# Nanobody design against the ATP synthase epsilon chain

The target is the ATP synthase epsilon chain from Candidatus Curtissbacteria.

Target sequence: MALHLQIITPEKIVFDDEVEQVGLPTTTGQITILEKHADLVTQIEPGEIFLEKNHRVARVAAGFGFARVGKDSVKVLVDLATPEEEIEEKKIEEAKRQAEEAIKQKHALSEEEYATAAANLQKALVQLKIKRRHRRV

Starting nanobody, numbered sequentially along the chain: EVQLVESGGGLVQPGGSLRLSCAASGYTFGVYSNGWYRQAPGKGREFVAAISSGGSTEYADSVKGRFTISRDNSKNTVYLQMNSLRAEDTAVYYCAASLLGDGDPDYWGQGTQVTVSS

A model of the two together, with the target as the first chain:
């Protein structure tokens, strides 16, 4: 039996396929969804989406968003979704540095500009942590 | 360079109140979730409360209704208001910062002692 998982960002559909299970980072912690799960709408916190397809595990770095869980489906809408294998560590390190520099000028930023810089930093940090957490020696 | 510095601990009678503070520096405060853990003598460190970067809160069952976590982003400070204190709340209280919502803190403070005793 399969669970239909969609992971969508404003820019594109990142994943759209059948899976055995999916783990979501929610406000109450990591939850695991299998088929026939009760209906649920929940907020997604920055963290790691875990999915199992064909007995293989894949991981996706996720930002803020929400998920709709149904009996046979899960739809995840997030502002960041990057599969672990697509994370380019050097590029993300530079994005981190740029966001950190922007934040150092917070006295010159509007509240909205500061929030944007903080969100960019958070996205970079999440991607780096997930890439490094699963790196082989 | 990252520092989490706890303060506000002390000796208090049962039923009393304390407010713990955790001043953060060396990282971007608003990007991390913050939490409080405690360790009683001879026991492991246990979760007490957390506040996510998005503002959601979570509490251990043993402290719900008595403790309140909050944060002030303008001061880079996390607070733990502890009311109706009991002898079993006696512990060293540690501030922690976590990037991911999976309960694996990235940074820890040095701790502040809270003693609840007659």
């Amino acid at each position: 039996m399969a669970l239909h998982l969609q992971i969508i960002t404003p820019e594109k559909i990142v994943f759209d396929d059948e899976v055995e299970q999916v783990g979501l980072p929610t406000t109450t912690g990591q939850i695991t969804i299998l088929e026939k799960h009760a209906d649920l709408v929940t907020q997604i916190e920055p963290g790691e989406i875990f999915l199992e397809k064909n007995h293989r595990v894949a991981r996706v770095a996720a930002g803020f968003g929400f998920a709709r869980v149904g009996k046979d489906s899960v739809k995840v809408l997030v502002d960041l979704a990057t599969p672990e294998e697509e994370i380019e560590e050097k590029k993300i390190e530079e994005a981190k540095r740029q966001a950190e520099e922007a934040i150092k000028q917070k006295h010159a930023l509007s509240e909205e500009e500061y929030a944007t810089a903080a969100a960019n930093l958070q996205k970079a940090l999440v991607q780096l942590k997930i890439k490094r957490r699963h790196r082989r020696v | 360079e990252v520092q989490l510095v706890e303060s506000g601990g002390g000796l208090v009678q049962p039923g009393g109140s304390l407010r713990l503070s955790c001043a953060a520096s060396g990282y971007t405060f608003g990007v991390y979730s913050n939490g409080w853990y405690r360790q009683a003598p001879g026991k492991g460190r246990e979760f007490v409360a957390a506040i996510s970067s998005g503002g959601s809160t979570e509490y251990a069952d043993s402290v719900k209704g008595r403790f309140t976590i909050s944060r002030d982003n303008s001061k880079n400070t996390v607070y733990l208001q502890m009311n109706s204190l009991r002898a079993e709340d006696t512990a060293v209280y540690y501030c922690a910062a976590s990037l991911l919502g999976d309960g694996d803190p990235d940074y820890w403070g040095q701790g502040t002692q809270v003693t609840v005793s007659s």

All structures and outcomes described here are computed predictions, with no experimental test behind them.

## V31M/D104W

V31M/D104W is predicted to weaken binding greatly relative to the starting nanobody, which remains the baseline. In the binder's CDR1, Val31 rests against target Ala118 and Gln122 and makes a backbone hydrogen bond to the latter, while Asp104 in CDR3 only grazes target Lys129 and Arg133. The variant cannot be placed reliably on the target. Both replacements add bulk, but their effects cannot be separated.

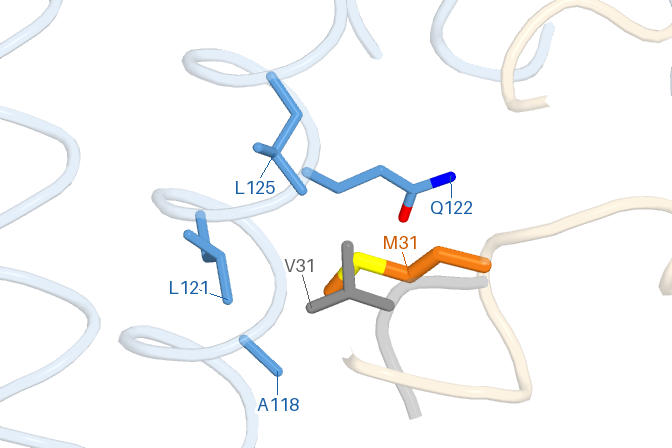
V31M beside target Ala118, Leu121, Gln122 and Leu125, with the old side chain gray, the new one orange and target residues blue. Here and below, any dashes link polar atoms that lie close in one sampled model; the text goes by what most predictions agree on, which may be fewer bonds.

## S52E/L99Y

With S52E/L99Y, the modelled interaction gets much weaker. Binder Leu99 in CDR3 lies against Leu125, Val126 and Lys129 on a target helix, and Ser52 in CDR2 brushes target Glu45. The variant has no dependable binding mode. Tyrosine may be too large for the helical patch, or the new glutamate may repel Glu45.

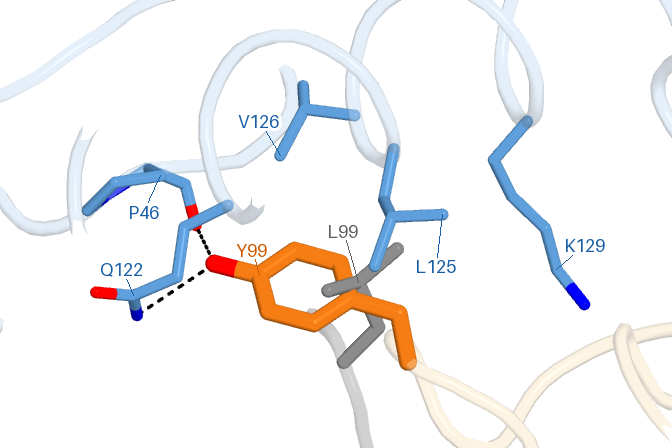
L99Y with target Pro46, Gln122, Leu125, Val126 and Lys129.

## Y32S/D102H

Y32S/D102H sharply weakens predicted binding. In the baseline, binder Tyr32 covers target Leu125, and binder Asp102 forms a salt bridge with target Arg133. The variant, whose placement is uncertain, gives up both the aromatic ring and the negative charge, and either loss could be responsible.

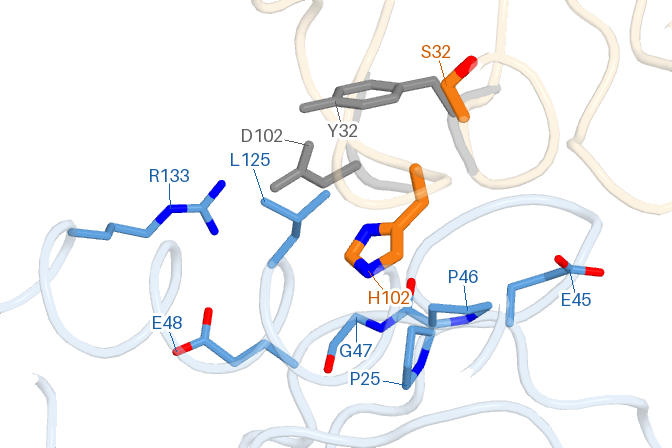
Y32S/D102H overlaid on the baseline pose, with target residues including Glu48, Leu125 and Arg133.

## L99E/D106E

Binding is predicted to be far weaker with L99E/D106E. Binder Leu99 normally meets the nonpolar target residues Leu125 and Val126, while binder Asp106 pairs with target Lys129. No trustworthy complex emerges for the variant. Burying a carboxylate at position 99 is a plausible cost, although the longer acid at 106 might also disturb the salt bridge.

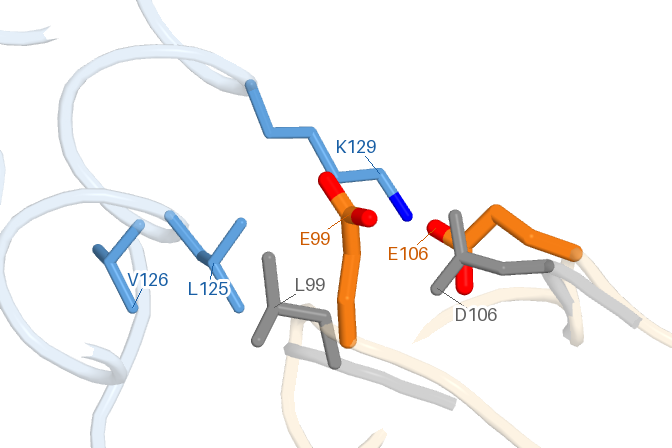
L99E/D106E superimposed on the baseline pose, beside target Leu125, Val126 and Lys129.

## L100I

L100I is predicted to weaken binding. Binder Leu100 spans target Gly47 on a strand and Val126 and Lys129 on the helix, whereas isoleucine keeps only Lys129. The two side chains are equal in size and similarly hydrophobic, so shape probably matters here: branching closer to the backbone seems to prevent reaching both surfaces.

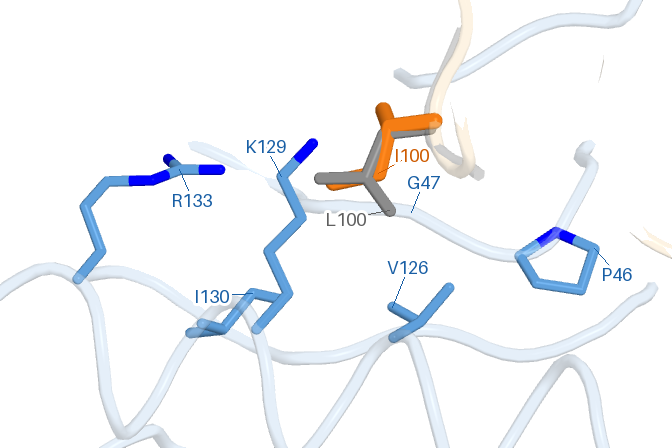
L100I among target Pro46, Gly47, Val126, Lys129, Ile130 and Arg133.

## T28N/V31F

T28N/V31F leaves predicted binding about the same and is not carried forward. Binder Thr28 sits against target Leu121, which Asn28 only skims. Phe31 keeps the valine's contacts with target Ala118 and Gln122 and extends to Leu121 and Leu125, but lacks the backbone hydrogen bond. Elsewhere, binder Tyr32 leaves Leu125, and binder Asp102 comes near the like-charged target Glu48. The gains and losses appear to cancel.

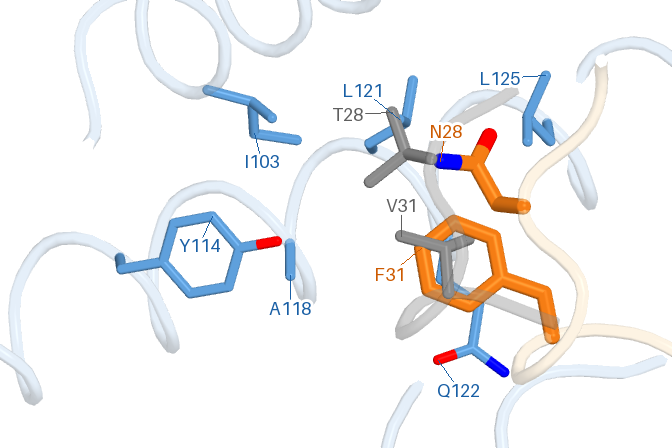
T28N/V31F with target residues including Ala118, Leu121, Gln122 and Leu125.

## V31T/L100D

The modelled interaction becomes far weaker with V31T/L100D. Binder Val31 and Leu100 supply nonpolar contact with target Ala118 and Val126, respectively, and the variant finds no convincing placement. Threonine adds a hydroxyl and aspartate a charge, so the cost of stripping water from either group may contribute.

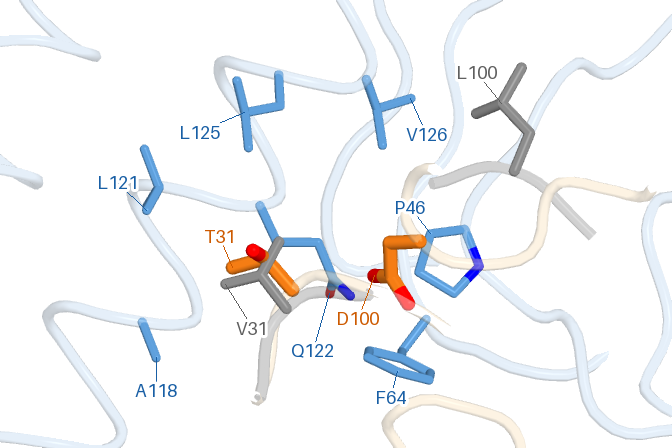
V31T/L100D laid onto the baseline pose, with target residues including Pro46, Ala118, Gln122 and Val126.

## T28N

On its own, T28N is predicted to weaken binding greatly. The baseline has binder Thr28 against target Leu121, but with asparagine the whole binding mode becomes uncertain. The same replacement is tolerated alongside V31F, which suggests that phenylalanine compensates for it, perhaps by covering Leu121 itself.

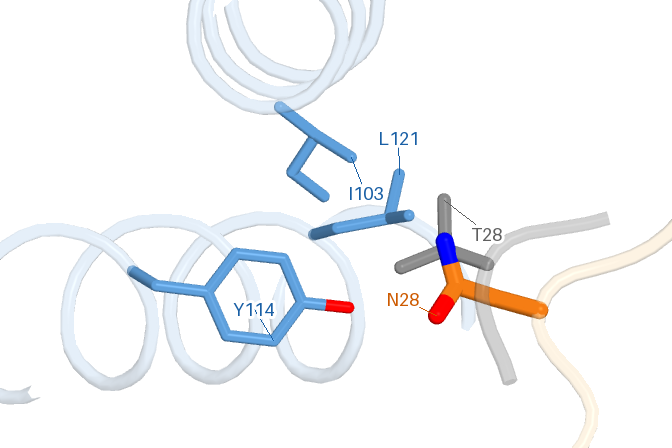
T28N near target Ile103, Tyr114 and Leu121.

## T28F

T28F makes the modelled interaction much weaker. A phenyl ring offers target Leu121 more hydrophobic surface than binder Thr28 does, yet no reliable complex results. Hydrophobicity alone appears insufficient, and the ring may not fit the available space.

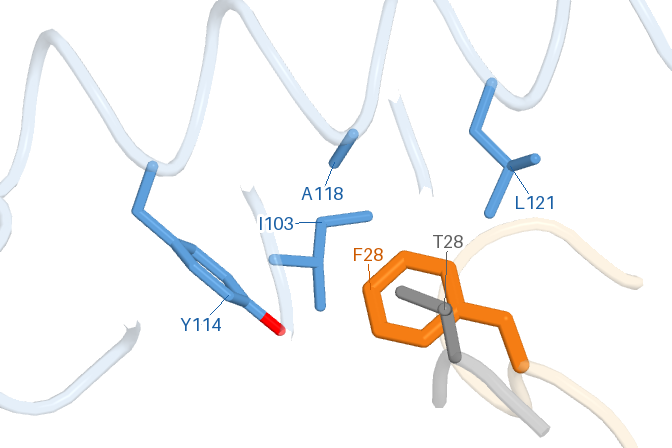
T28F with target Ile103, Tyr114, Ala118 and Leu121.

## T28S

Predicted binding falls steeply with T28S. Serine retains the hydroxyl of binder Thr28 but lacks the methyl group that may support its contact with target Leu121, and the variant's position is unresolved. Together with the asparagine and phenylalanine results, this points to a need for threonine's compact, branched shape, though that modest contact hardly explains such large effects.

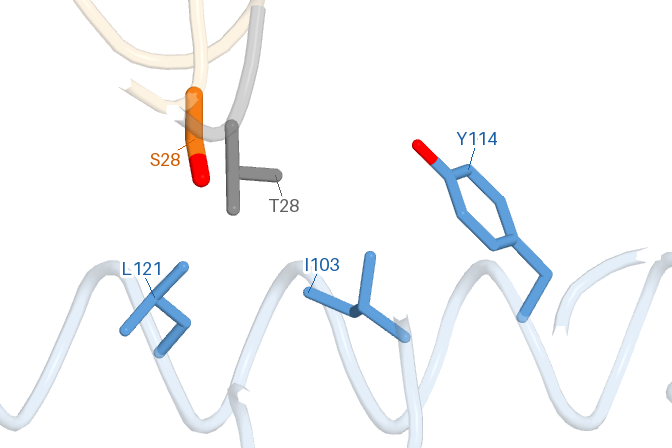
T28S alongside target Ile103, Tyr114 and Leu121.

## Y32H

With Y32H, the modelled interaction gets weaker. Binder Tyr32 leans on target Leu125, while histidine keeps no consistent contact with the target. Its smaller, more polar ring is probably a poorer partner for the leucine.

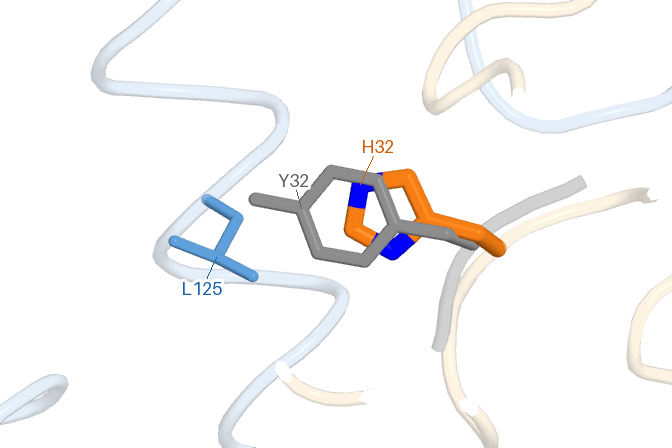
Y32H next to target Leu125.

## G101V/D104M

G101V/D104M is predicted to strengthen binding, and this variant becomes the baseline. Binder Gly101 has only marginal contact with target Gln30 and Pro46. Val101 nestles against target Pro25, Thr26, Thr27 and Glu45, and its backbone hydrogen bonds to that of Pro46. Binder Ser52 and Ser56 also gain hydrogen bonds to Glu45, and binder Leu100 gains contact with Pro46.

At binder position 104, an aspartate at the fringe of the interface gives way to a methionine with no stable target contact. Valine filling unused space is therefore the likelier explanation, but neither replacement is tested alone.

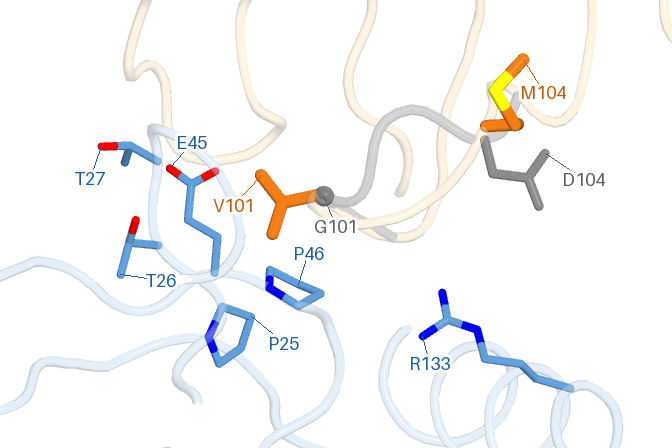
G101V/D104M with target Pro25, Thr26, Thr27, Glu45, Pro46 and Arg133.

## S53K/L99W

Against the new baseline, S53K/L99W is predicted to weaken binding severely. Binder Ser53 hydrogen bonds to target Gln122, and binder Leu99 fits against the same helix. Both replacements are much larger, and the variant cannot be positioned with confidence. Crowding at 99 would agree with the S52E/L99Y result, but losing the serine's hydrogen bond could matter too.

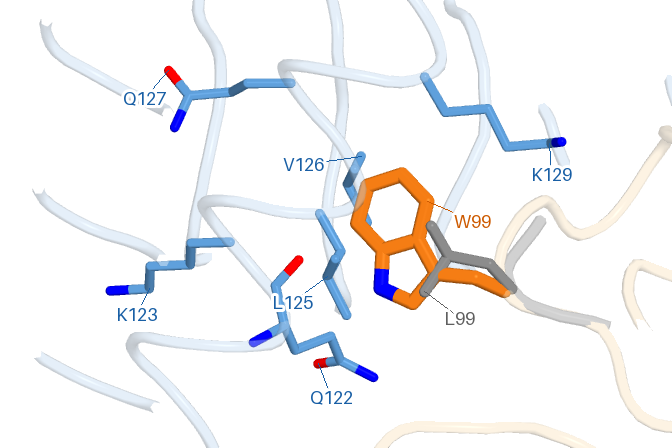
L99W overlaid on the baseline pose, with target residues including Gln122, Leu125, Val126 and Lys129.

## L100D

L100D leaves the modelled interaction far weaker. Binder Leu100 contacts target Pro46, Gly47, Val126, Lys129 and Ile130 in the baseline. Aspartate loses this packing and ends up near the negatively charged target Glu45. The nanobody shifts, losing the hydrogen bonds from its Ser52 and Ser56 to Glu45 and from Ser56 to target Gln43. Despite the basic residues nearby, this site seems to call for a hydrophobic side chain.

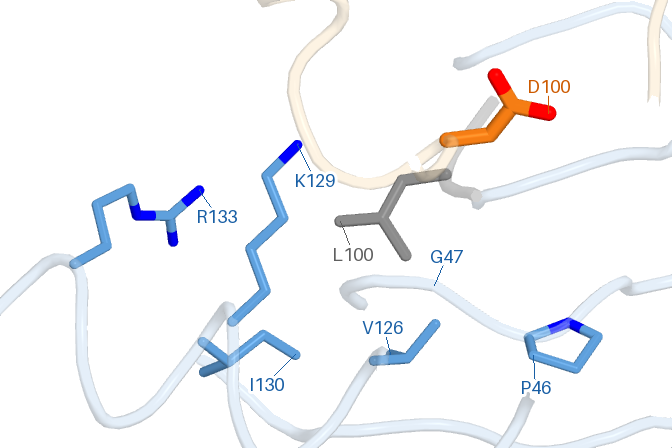
L100D among target Pro46, Gly47, Val126, Lys129, Ile130 and Arg133.

## G54R

With G54R, the modelled interaction gets stronger, and the replacement joins G101V/D104M in the baseline. Binder Gly54 in CDR2 scarcely reaches target Phe64. Arginine lies against that ring and forms a salt bridge with target Asp79, its long chain and flat, charged tip suiting an aromatic surface beside an acid. These gains apparently outweigh the loss of hydrogen bonds from binder Ser52 to target Glu45 and from binder Ser56 to target Gln43.

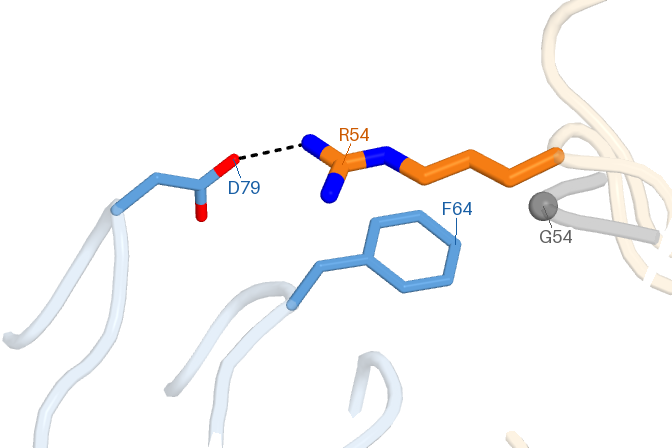
G54R beside target Phe64 and Asp79.

## L100Y/D102N

L100Y/D102N is predicted to weaken binding. Binder Tyr100 keeps contact with target Gly47, Val126 and Lys129 and adds a hydrogen bond to Glu48, but loses Pro46 and Ile130. Binder Asn102 trades the aspartate's contacts, including the salt bridge to target Arg133, for a hydrogen bond to the backbone of target Thr28.

The nanobody moves, bringing its Val101 against that threonine while losing the hydrogen bonds from its Val31 and Ser53 to target Gln122 and the bridge from its Arg54 to target Asp79. The new local contacts seem not to repay losses across all three binding loops.

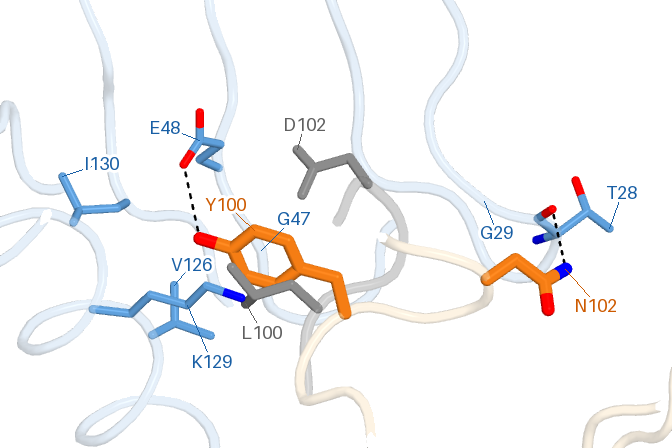
L100Y/D102N with target residues including Thr28, Gly47, Glu48, Val126 and Lys129.

## Y32K

Binding is expected to weaken greatly with Y32K. Lysine puts a flexible, charged chain where the ring of binder Tyr32 meets target Leu125, and no credible binding mode remains. As with histidine, the result suggests that this position needs a broad, largely nonpolar face.

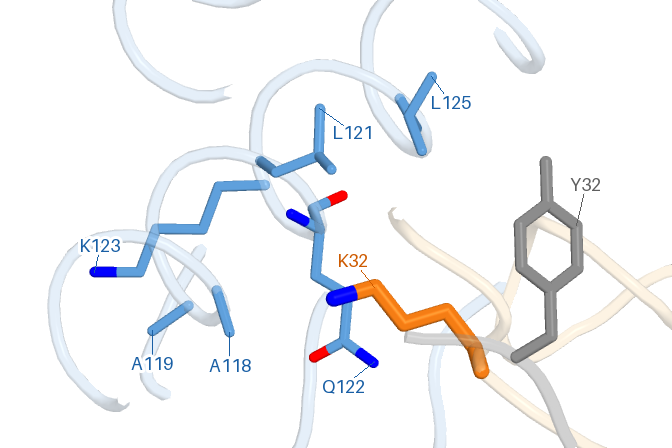
Y32K superimposed on the baseline pose, with target residues including Leu121, Gln122 and Leu125.

## S53V/D106Y

S53V/D106Y makes the modelled interaction much weaker. Valine lacks the hydroxyl that binder Ser53 offers target Gln122, and tyrosine lacks the charge that pairs binder Asp106 with target Lys129. The variant has no well-defined placement, and either change could account for the decline.

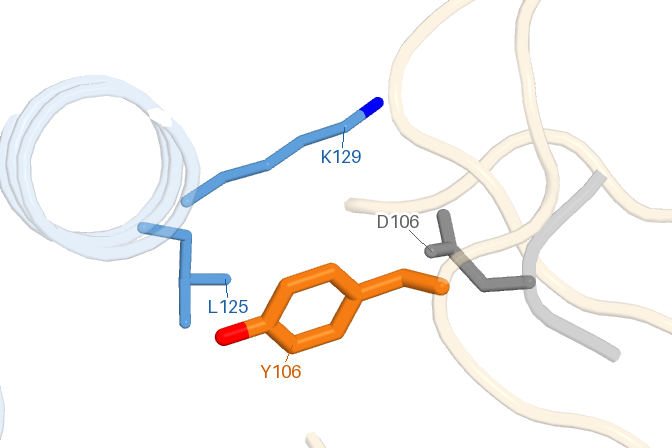
D106Y near target Leu125 and Lys129.

## The final design: G54R/G101V/D104M

The best design overall carries G54R/G101V/D104M. Its interface is modelled with confidence, and it is predicted to bind far more strongly than the starting nanobody.

Final sequence: EVQLVESGGGLVQPGGSLRLSCAASGYTFGVYSNGWYRQAPGKGREFVAAISSRGSTEYADSVKGRFTISRDNSKNTVYLQMNSLRAEDTAVYYCAASLLVDGMPDYWGQGTQVTVSS

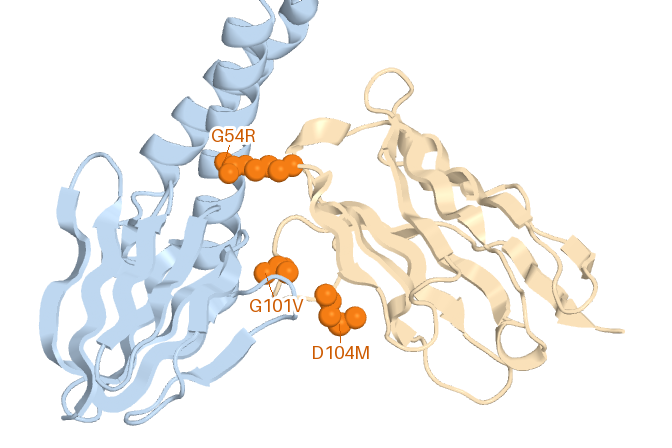
The final complex, with the target pale blue, the binder pale orange and the side chains changed by G54R/G101V/D104M as orange spheres.

## What this target wants from a binder

The predictions favor closely fitted, mostly nonpolar side chains along the target helix from Ala118 to Ile130. Binder Thr28, Val31, Tyr32 and Leu99 cover this surface, and Leu100 links it to target Pro46 and Gly47. Single replacements support threonine at 28, tyrosine at 32 and leucine at 100, where even close relatives fare worse. Evidence at 31 and 99 comes only from paired replacements, and phenylalanine at 31 appears able to offset asparagine at 28.

Around this core, the favored design keeps binder Ser53 and Ser56 as hydrogen bond partners for target Gln122 and Glu45, and binder Asp102 and Asp106 as acids facing target Arg133 and Lys129, though none is tested alone.

Both predicted gains involve giving a side chain to a binder glycine that lies near the target. Arginine at 54 reaches target Phe64 and Asp79. Valine at 101 meets target Pro25 to Thr27, although its benefit is not separated from that of Met104.

The predictions argue against charges at binder positions 32 and 100 and, less directly, against an acid or a large aromatic at 99 or removal of the acids at 102 and 106. They also disfavor local gains that shift the nanobody away from its existing hydrogen bonds and salt bridges.